The starting design was a nanobody (VHH) of 124 residues, and it had no settled way of sitting on its target, a bacterial carrier domain-containing protein. The target sequence, which may cover just one domain of that protein, was rich in acidic residues.

Target: MLDEKQLKDTVLAYVKDEYVEDEEEADELTPDTPLISGGIVDSFSMVSLKVFLEKRYQIQIPDADATPQSFDTVNKIVELVKRFKGE

Starting nanobody: QVQLQESGGGLVQAGGSLRLSCTVSGRIGDFGATGWFRQAAGKGREFVAAMRWNRDKAYHTDSVKGRFTISKDSAKNTMYLQMNSLKPEDTAVYYCAHVGLPVAVRDLEDYDNWGQGTQVTVSS

Predicted structure:
Amino acid sequence: MLDEKQLKDTVLAYVKDEYVEDEEEADELTPDTPLISGGIVDSFSMVSLKVFLEKRYQIQIPDADATPQSFDTVNKIVELVKRFKGE
Amino acid sequence: QVQLQESGGGLVQAGGSLRLSCTVSGRIGDFGATGWFRQAAGKGREFVAAMRWNRDKAYHTDSVKGRFTISKDSAKNTMYLQMNSLKPEDTAVYYCAHVGLPVAVRDLEDYDNWGQGTQVTVSS
């Protein structure tokens, strides 16, 4: 079974580690922080994030579902992963 | 598929320095990462340092920050781990590892290509 708390923590940590260089900005990042619309994650980086999720959780996220809207917060990413993991 | 060629281990006194090298042959991948993990006798393998080939950001475990520096030479497809101020606690087999996908670089389970390992022994 997918642990929702662990999933959220894992996605948040990955985003901080990979896409946020400023330590103070990383400390202020929350599961509701706008990633794409807030300029933290651009379209190229969204591709790498999608592949990370697919490999880590053994899922496939169709391109039609991997949109700036669906990837805009850690919480939305968590819901997308749950949907394709079958939960 | 990639192949990893490691070098640079050995025996050194505490306070000394060593430099490890890892040359990656084959397809690195657009988001590929190369780094080092180490395994002390009787312990599990742990993350030491890594870099992605398409970025300059270096990743180090806390216990080596300020003493170890990972760097790369993209023209030679080679990663280097400069290990300074070595301590007996740094004694381990050091494994170069590579993955061509965007994974969490600190997570050993995500790496799919591993070197044979290089012994580093730090005497007190």

All structures and changes in binding described here came from computation, with no laboratory measurement. Residues are numbered sequentially along each chain, not by an antibody scheme. Each step made one edit to the template, the best design up to that point.

## Step 1: P102W

P102W put a large aromatic side chain into the nanobody's CDR3, replacing a proline with no dependable contacts. The design came out behind in the prediction. Its placement remained uncertain, so there was no way to tell whether the added bulk or the loss of proline's rigidity mattered.

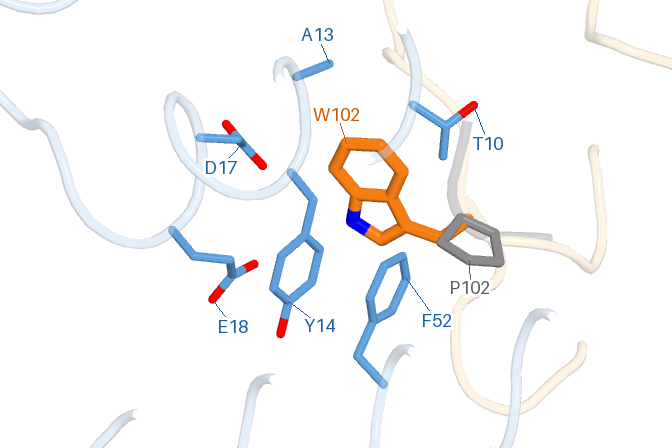
P102W near target T10, Y14, D17, E18 and F52, with the old binder laid onto the new pose; the old side chain is gray, the new one orange and the target's residues blue. Dashes in these pictures mark polar contacts in a single prediction; some don't hold up in repeat predictions, and the text doesn't count them.

## Step 2: P102N

The same proline, with no known partner, became a small polar asparagine in P102N. Computed binding went down, and no reliable pose emerged. Since two very different replacements had both fared worse, proline may have been helping to shape the loop.

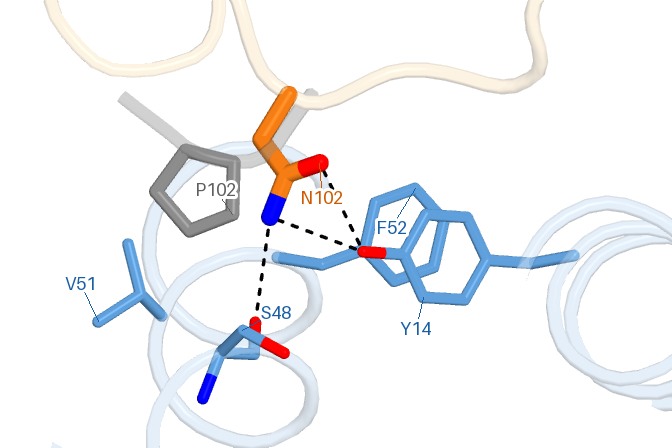
P102N beside target Y14, S48, V51 and F52.

## Step 3: D110N

D110N removed a negative charge from CDR3 while keeping nearly the same shape. The aspartate had no established contact. The edit was predicted to impair binding, and with the nanobody still unplaced, no contact could account for that.

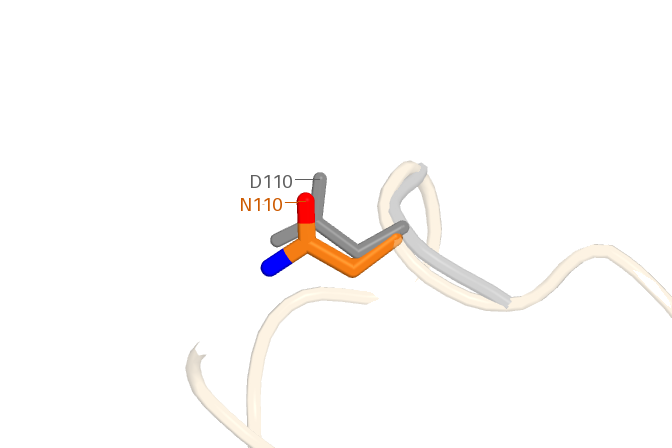
D110N, with the old binder laid onto the new pose and no target residue near enough to draw.

## Step 4: D107L

D107L exchanged another CDR3 aspartate, also without an identifiable partner, for hydrophobic leucine. The modelled interaction got weaker. The pose stayed unresolved, leaving no evidence that leucine had found a nonpolar surface to cover.

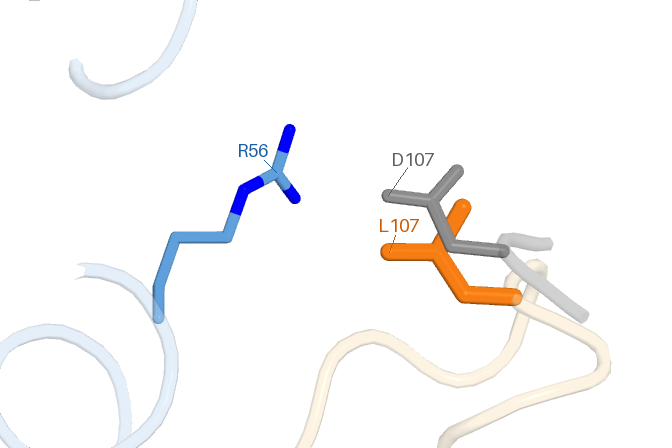
D107L beside target R56.

## Step 5: D110Q

D110Q replaced the nanobody's D110, whose contacts were undefined, with a longer, neutral amide. The design was about level by the score and was not adopted. Glutamine did nothing to settle the pose.

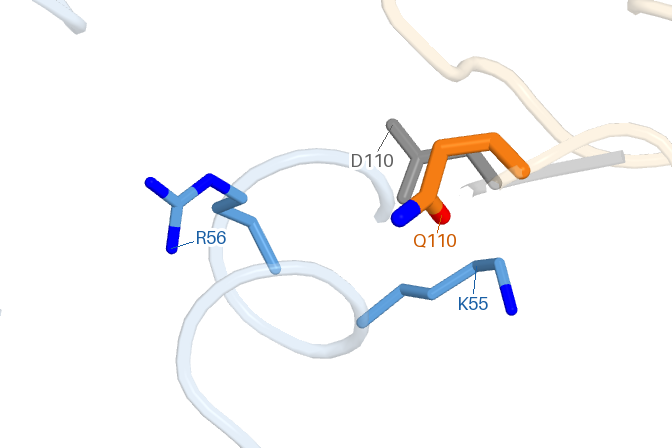
D110Q beside target K55 and R56.

## Step 6: D107G

D107G stripped away the side chain of CDR3's D107, which had no assignable contact, and freed the backbone. This variant was inferior by the score. It too lacked a stable placement, so the loss could not be traced to the interface.

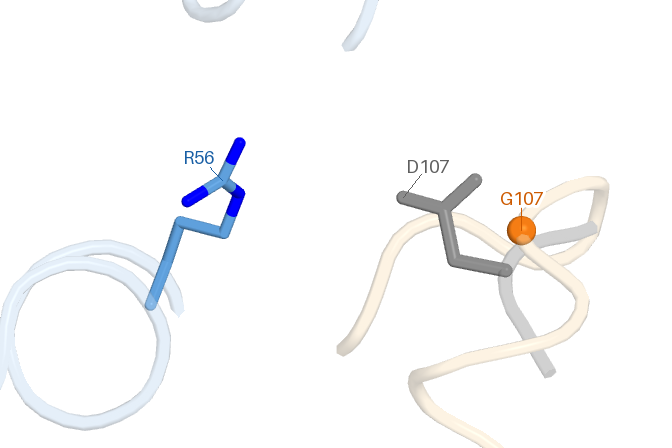
D107G beside target R56.

## Step 7: E109D

E109D shortened an acidic CDR3 side chain by one carbon. What the glutamate touched was unknown. Computed binding held about steady, as might be expected of so conservative an edit. The pose was no clearer, and the template stayed.

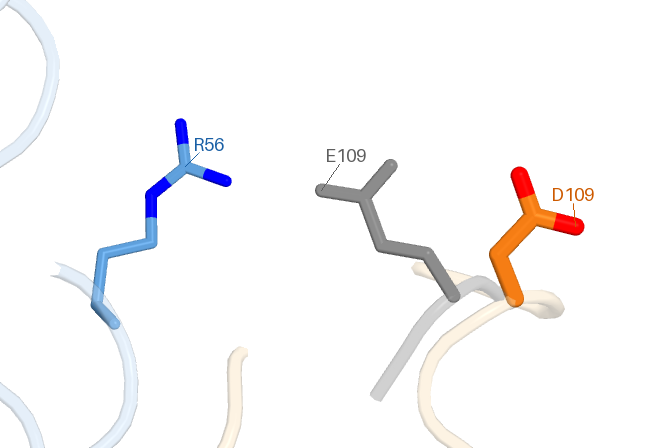
E109D beside target R56.

## Step 8: L101Q

In L101Q, a CDR3 leucine without trustworthy contacts gave way to polar glutamine. The prediction was essentially unchanged, and the edit was left out. With neither version firmly docked, the tie said little about what the position needed.

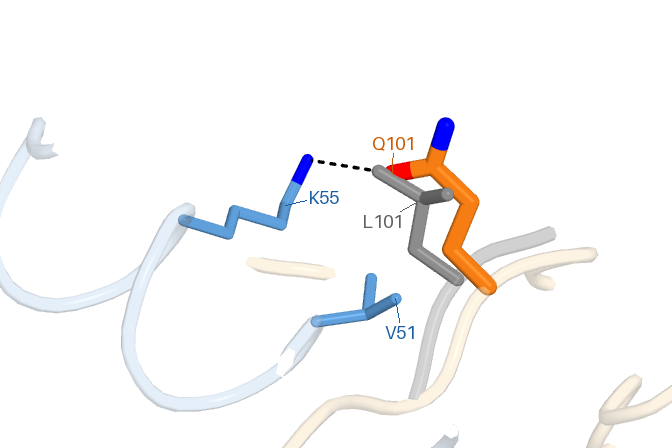
L101Q beside target V51 and K55.

## Step 9: R106L

R106L took a positive charge out of CDR3, at an arginine with no clear partner. The modelled interaction weakened and the pose remained doubtful. Losing a cation may have reduced the general attraction to this acidic target.

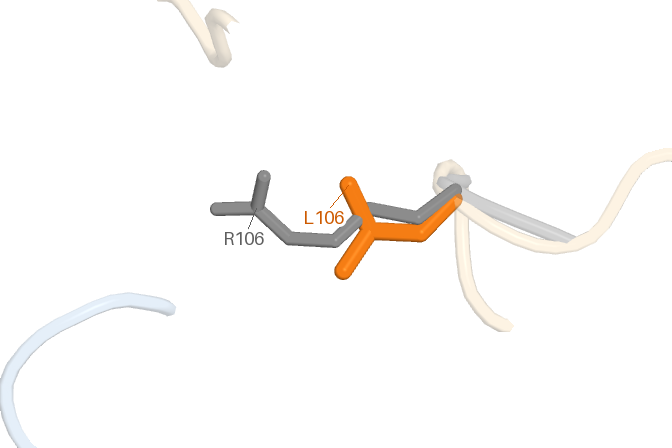
R106L, with the old binder laid onto the new pose and no target residue within drawing range.

## Step 10: R52E

R52E reversed a charge in the nanobody's CDR2, where the arginine's contacts could not be pinned down. The design fell behind in the prediction. It had no credible pose, though added negative charge was plausibly a poor match for an acidic target.

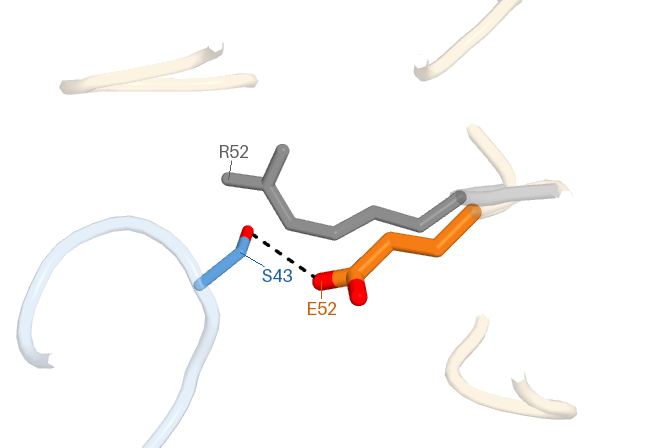
R52E near target S43, with the old binder laid onto the new pose.

## Step 11: R52V

R52V replaced that same arginine, still without a defined contact, with a short, neutral valine. Computed binding went down, again without a settled pose. Taken with step 10, this suggested that losing the arginine was itself costly, whether or not an acid took its place.

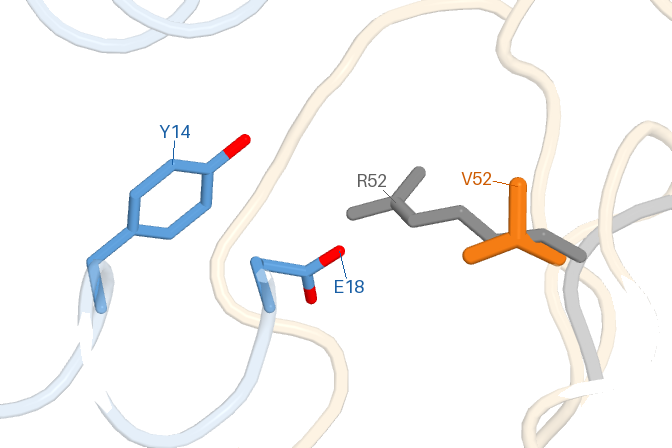
R52V beside target Y14 and E18.

## Step 12: K57Y

K57Y swapped a flexible CDR2 lysine, with no firm contacts, for an aromatic ring. It was predicted to impair binding. The nanobody's position stayed ambiguous, so the lost positive charge was only a possible explanation.

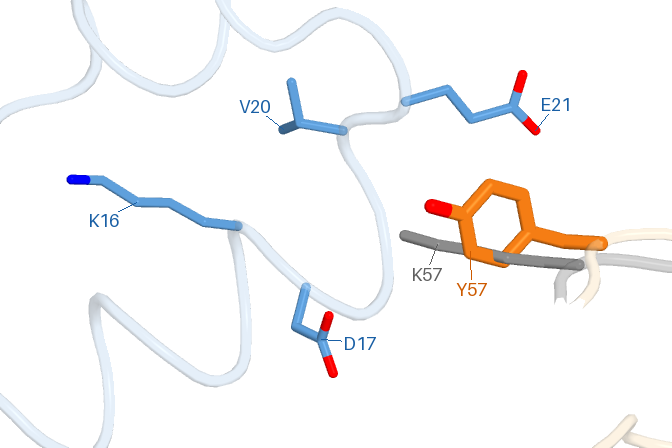
K57Y beside target K16, D17, V20 and E21.

## Step 13: D107A

D107A trimmed CDR3's D107, which had no demonstrable partner, to a methyl group. The result was inferior by the score and gave no usable pose. Leucine, glycine and alanine had now all lost to aspartate, hinting at a role for the acid, perhaps within the loop itself.

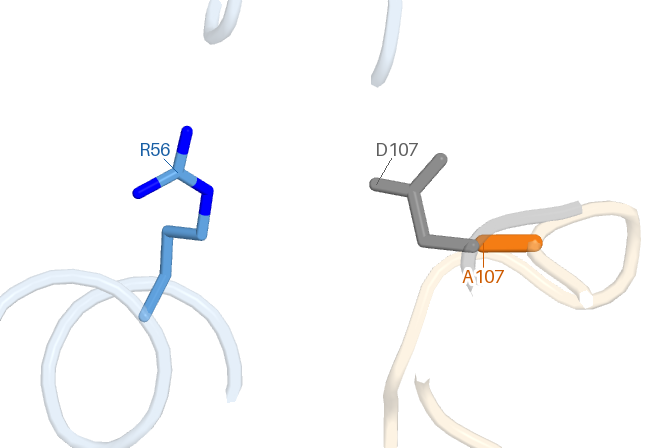
D107A beside target R56.

## Step 14: Y59L

Y59L replaced a CDR2 tyrosine, whose contacts were undetermined, with the smaller, nonpolar leucine. The design came out far ahead in the prediction and became the template.

The nanobody now took up a well-defined pose, with its L59 resting against the target's D17. That contact alone seemed too modest to explain such a gain. More likely, the smaller side chain let the surrounding loops settle against the target.

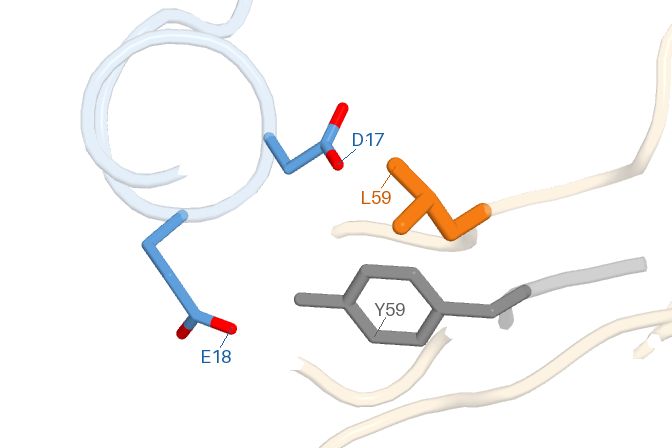
Y59L beside target D17 and E18.

## Step 15: A104I

A104I enlarged a CDR3 alanine that had only grazed the target's Y14 and F52. The modelled interaction got stronger, and the edit joined Y59L in the template.

Isoleucine packed against the target's F52, probably because its branched hydrocarbon could cover an aromatic surface that alanine had scarcely reached. Elsewhere, the nanobody's R55 gained a hydrogen bond to target S45, while its V103 lost contact with target K55. The benefit may therefore have included a small adjustment of the whole interface.

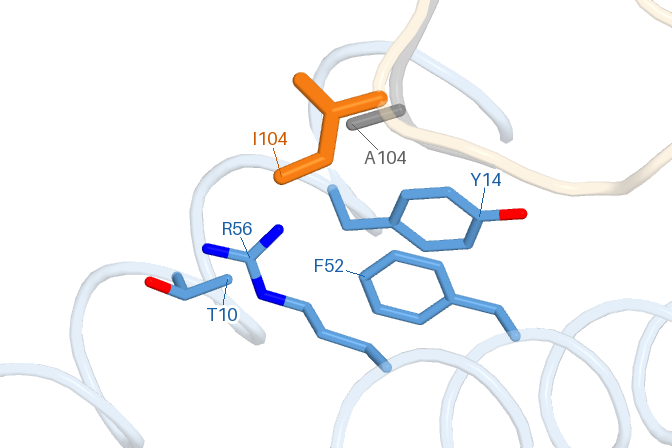
A104I beside target T10, Y14, F52 and R56.

## Step 16: L59Y

L59Y put tyrosine back into CDR2, now with I104 present, in place of the leucine lying against target D17. Computed binding went down sharply, and leucine was retained.

Tyrosine still packed against D17 and added hydrogen bonds to the target's D17 backbone and E18. The nanobody's R55 formed a salt bridge with E18 but lost its hydrogen bond to target S45, and the nanobody's K57 lost its packing against target E21. The ring apparently made its own contacts at the expense of its neighbours' fit. This agreed with step 14 and showed that extra hydrogen bonds need not improve a prediction.

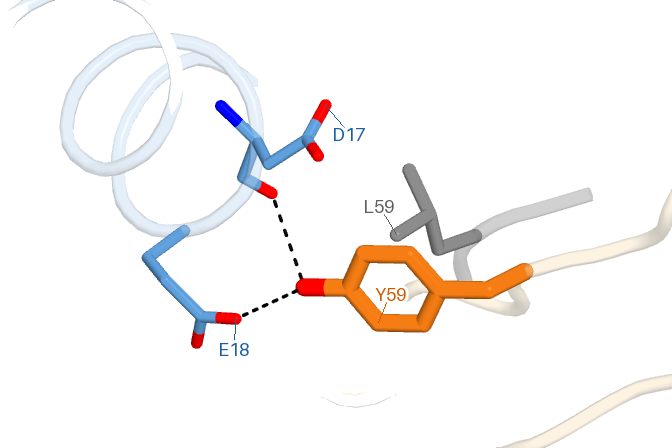
L59Y beside target D17 and E18.

## Step 17: D110N

D110N, the edit from step 3, was applied to the template carrying L59 and I104. The aspartate made no lasting contact with the target. This time the design was superior by the score, and it became the template.

Asparagine did not engage the target consistently either, although the nanobody's K57 gained packing against target V20. The contacts left the gain largely unexplained, and an indirect effect through charge or loop shape was possible. The contrast with step 3 showed that an edit's value could depend on the rest of the design.

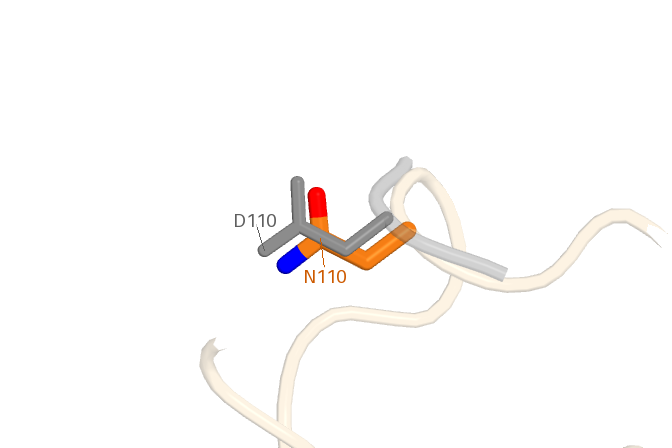
D110N, with no target residue close enough to be shown.

## Step 18: F31R

F31R put a long, charged side chain into CDR1, replacing a phenylalanine that lay against target S48. The edit was predicted to impair binding and was dropped.

Arginine touched more of the target, packing against F44, V47 and S48 and hydrogen bonding to S48. That patch was uncharged and largely hydrophobic, however. The likely cost was drawing a charge partly out of water with no acidic partner to compensate.

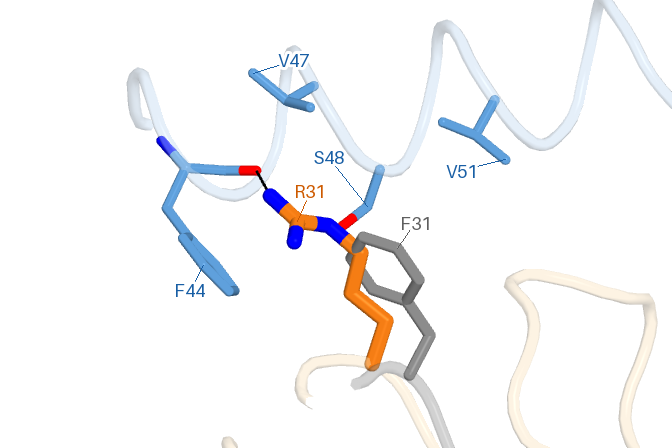
F31R beside target F44, V47, S48 and V51.

## Step 19: K57F

K57F replaced a CDR2 lysine that hydrogen bonded to the backbone of target K16, D17 and V20 and packed against D17, V20 and E21. The modelled interaction got weaker, so lysine stayed.

Phenylalanine packed against target D17, E18, V20 and E21, and the nanobody's R55 gained a salt bridge with E18, but the lysine's backbone hydrogen bonds were gone. Its ammonium group had probably suited the carbonyl oxygens exposed where the target's helix gave way to a loop. An aromatic ring could not stand in for it, consistent with K57Y in step 12.

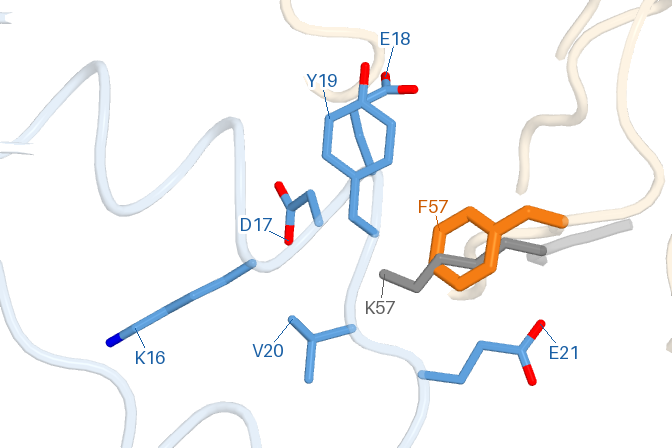
K57F beside target K16, D17, E18, Y19, V20 and E21.

## The final design and what the target favors

The best design was the template from step 17, carrying Y59L, A104I and D110N. It came out far ahead of the start in the prediction and had a confidently modelled interface.

Final nanobody: QVQLQESGGGLVQAGGSLRLSCTVSGRIGDFGATGWFRQAAGKGREFVAAMRWNRDKALHTDSVKGRFTISKDSAKNTMYLQMNSLKPEDTAVYYCAHVGLPVIVRDLENYDNWGQGTQVTVSS

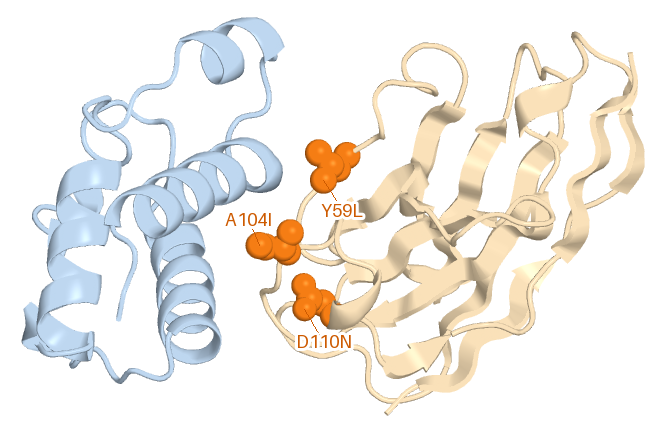
The final complex, with the target pale blue, the nanobody pale orange and the side chains that differ from the start as orange spheres.

The predictions favored positive side chains facing the target's acidic stretch. The nanobody's R52 formed a salt bridge with E18, its R106 with D17 and its framework K65 with E23. Its K57 hydrogen bonded to the backbone of target K16, D17 and V20, while its R55 lay against Y19 and hydrogen bonded to S45 and the E18 backbone. Every replacement of nanobody R52, K57 or R106 fared worse, although most were tried before the pose was defined. Nanobody R55 and K65 were never varied.

Along the target's helix from F44 to K55, the predictions favored nonpolar packing. The nanobody's F31 lay against S48, its P102 against S48, V51 and F52, its I104 against F52 and its L101 against K55. Isoleucine was preferred to alanine at position 104, while the need for leucine at 101 remained unproven.

The clearest computed preference was for compact leucine over tyrosine at nanobody position 59, beside target D17. Asparagine at 110 helped only once L59 and I104 were present, and early, less certain evidence supported keeping P102 and D107. The predictions argued against an aromatic ring at 57, tyrosine at 59 and arginine at 31, each of which made new contacts in the docked design and still lowered computed binding.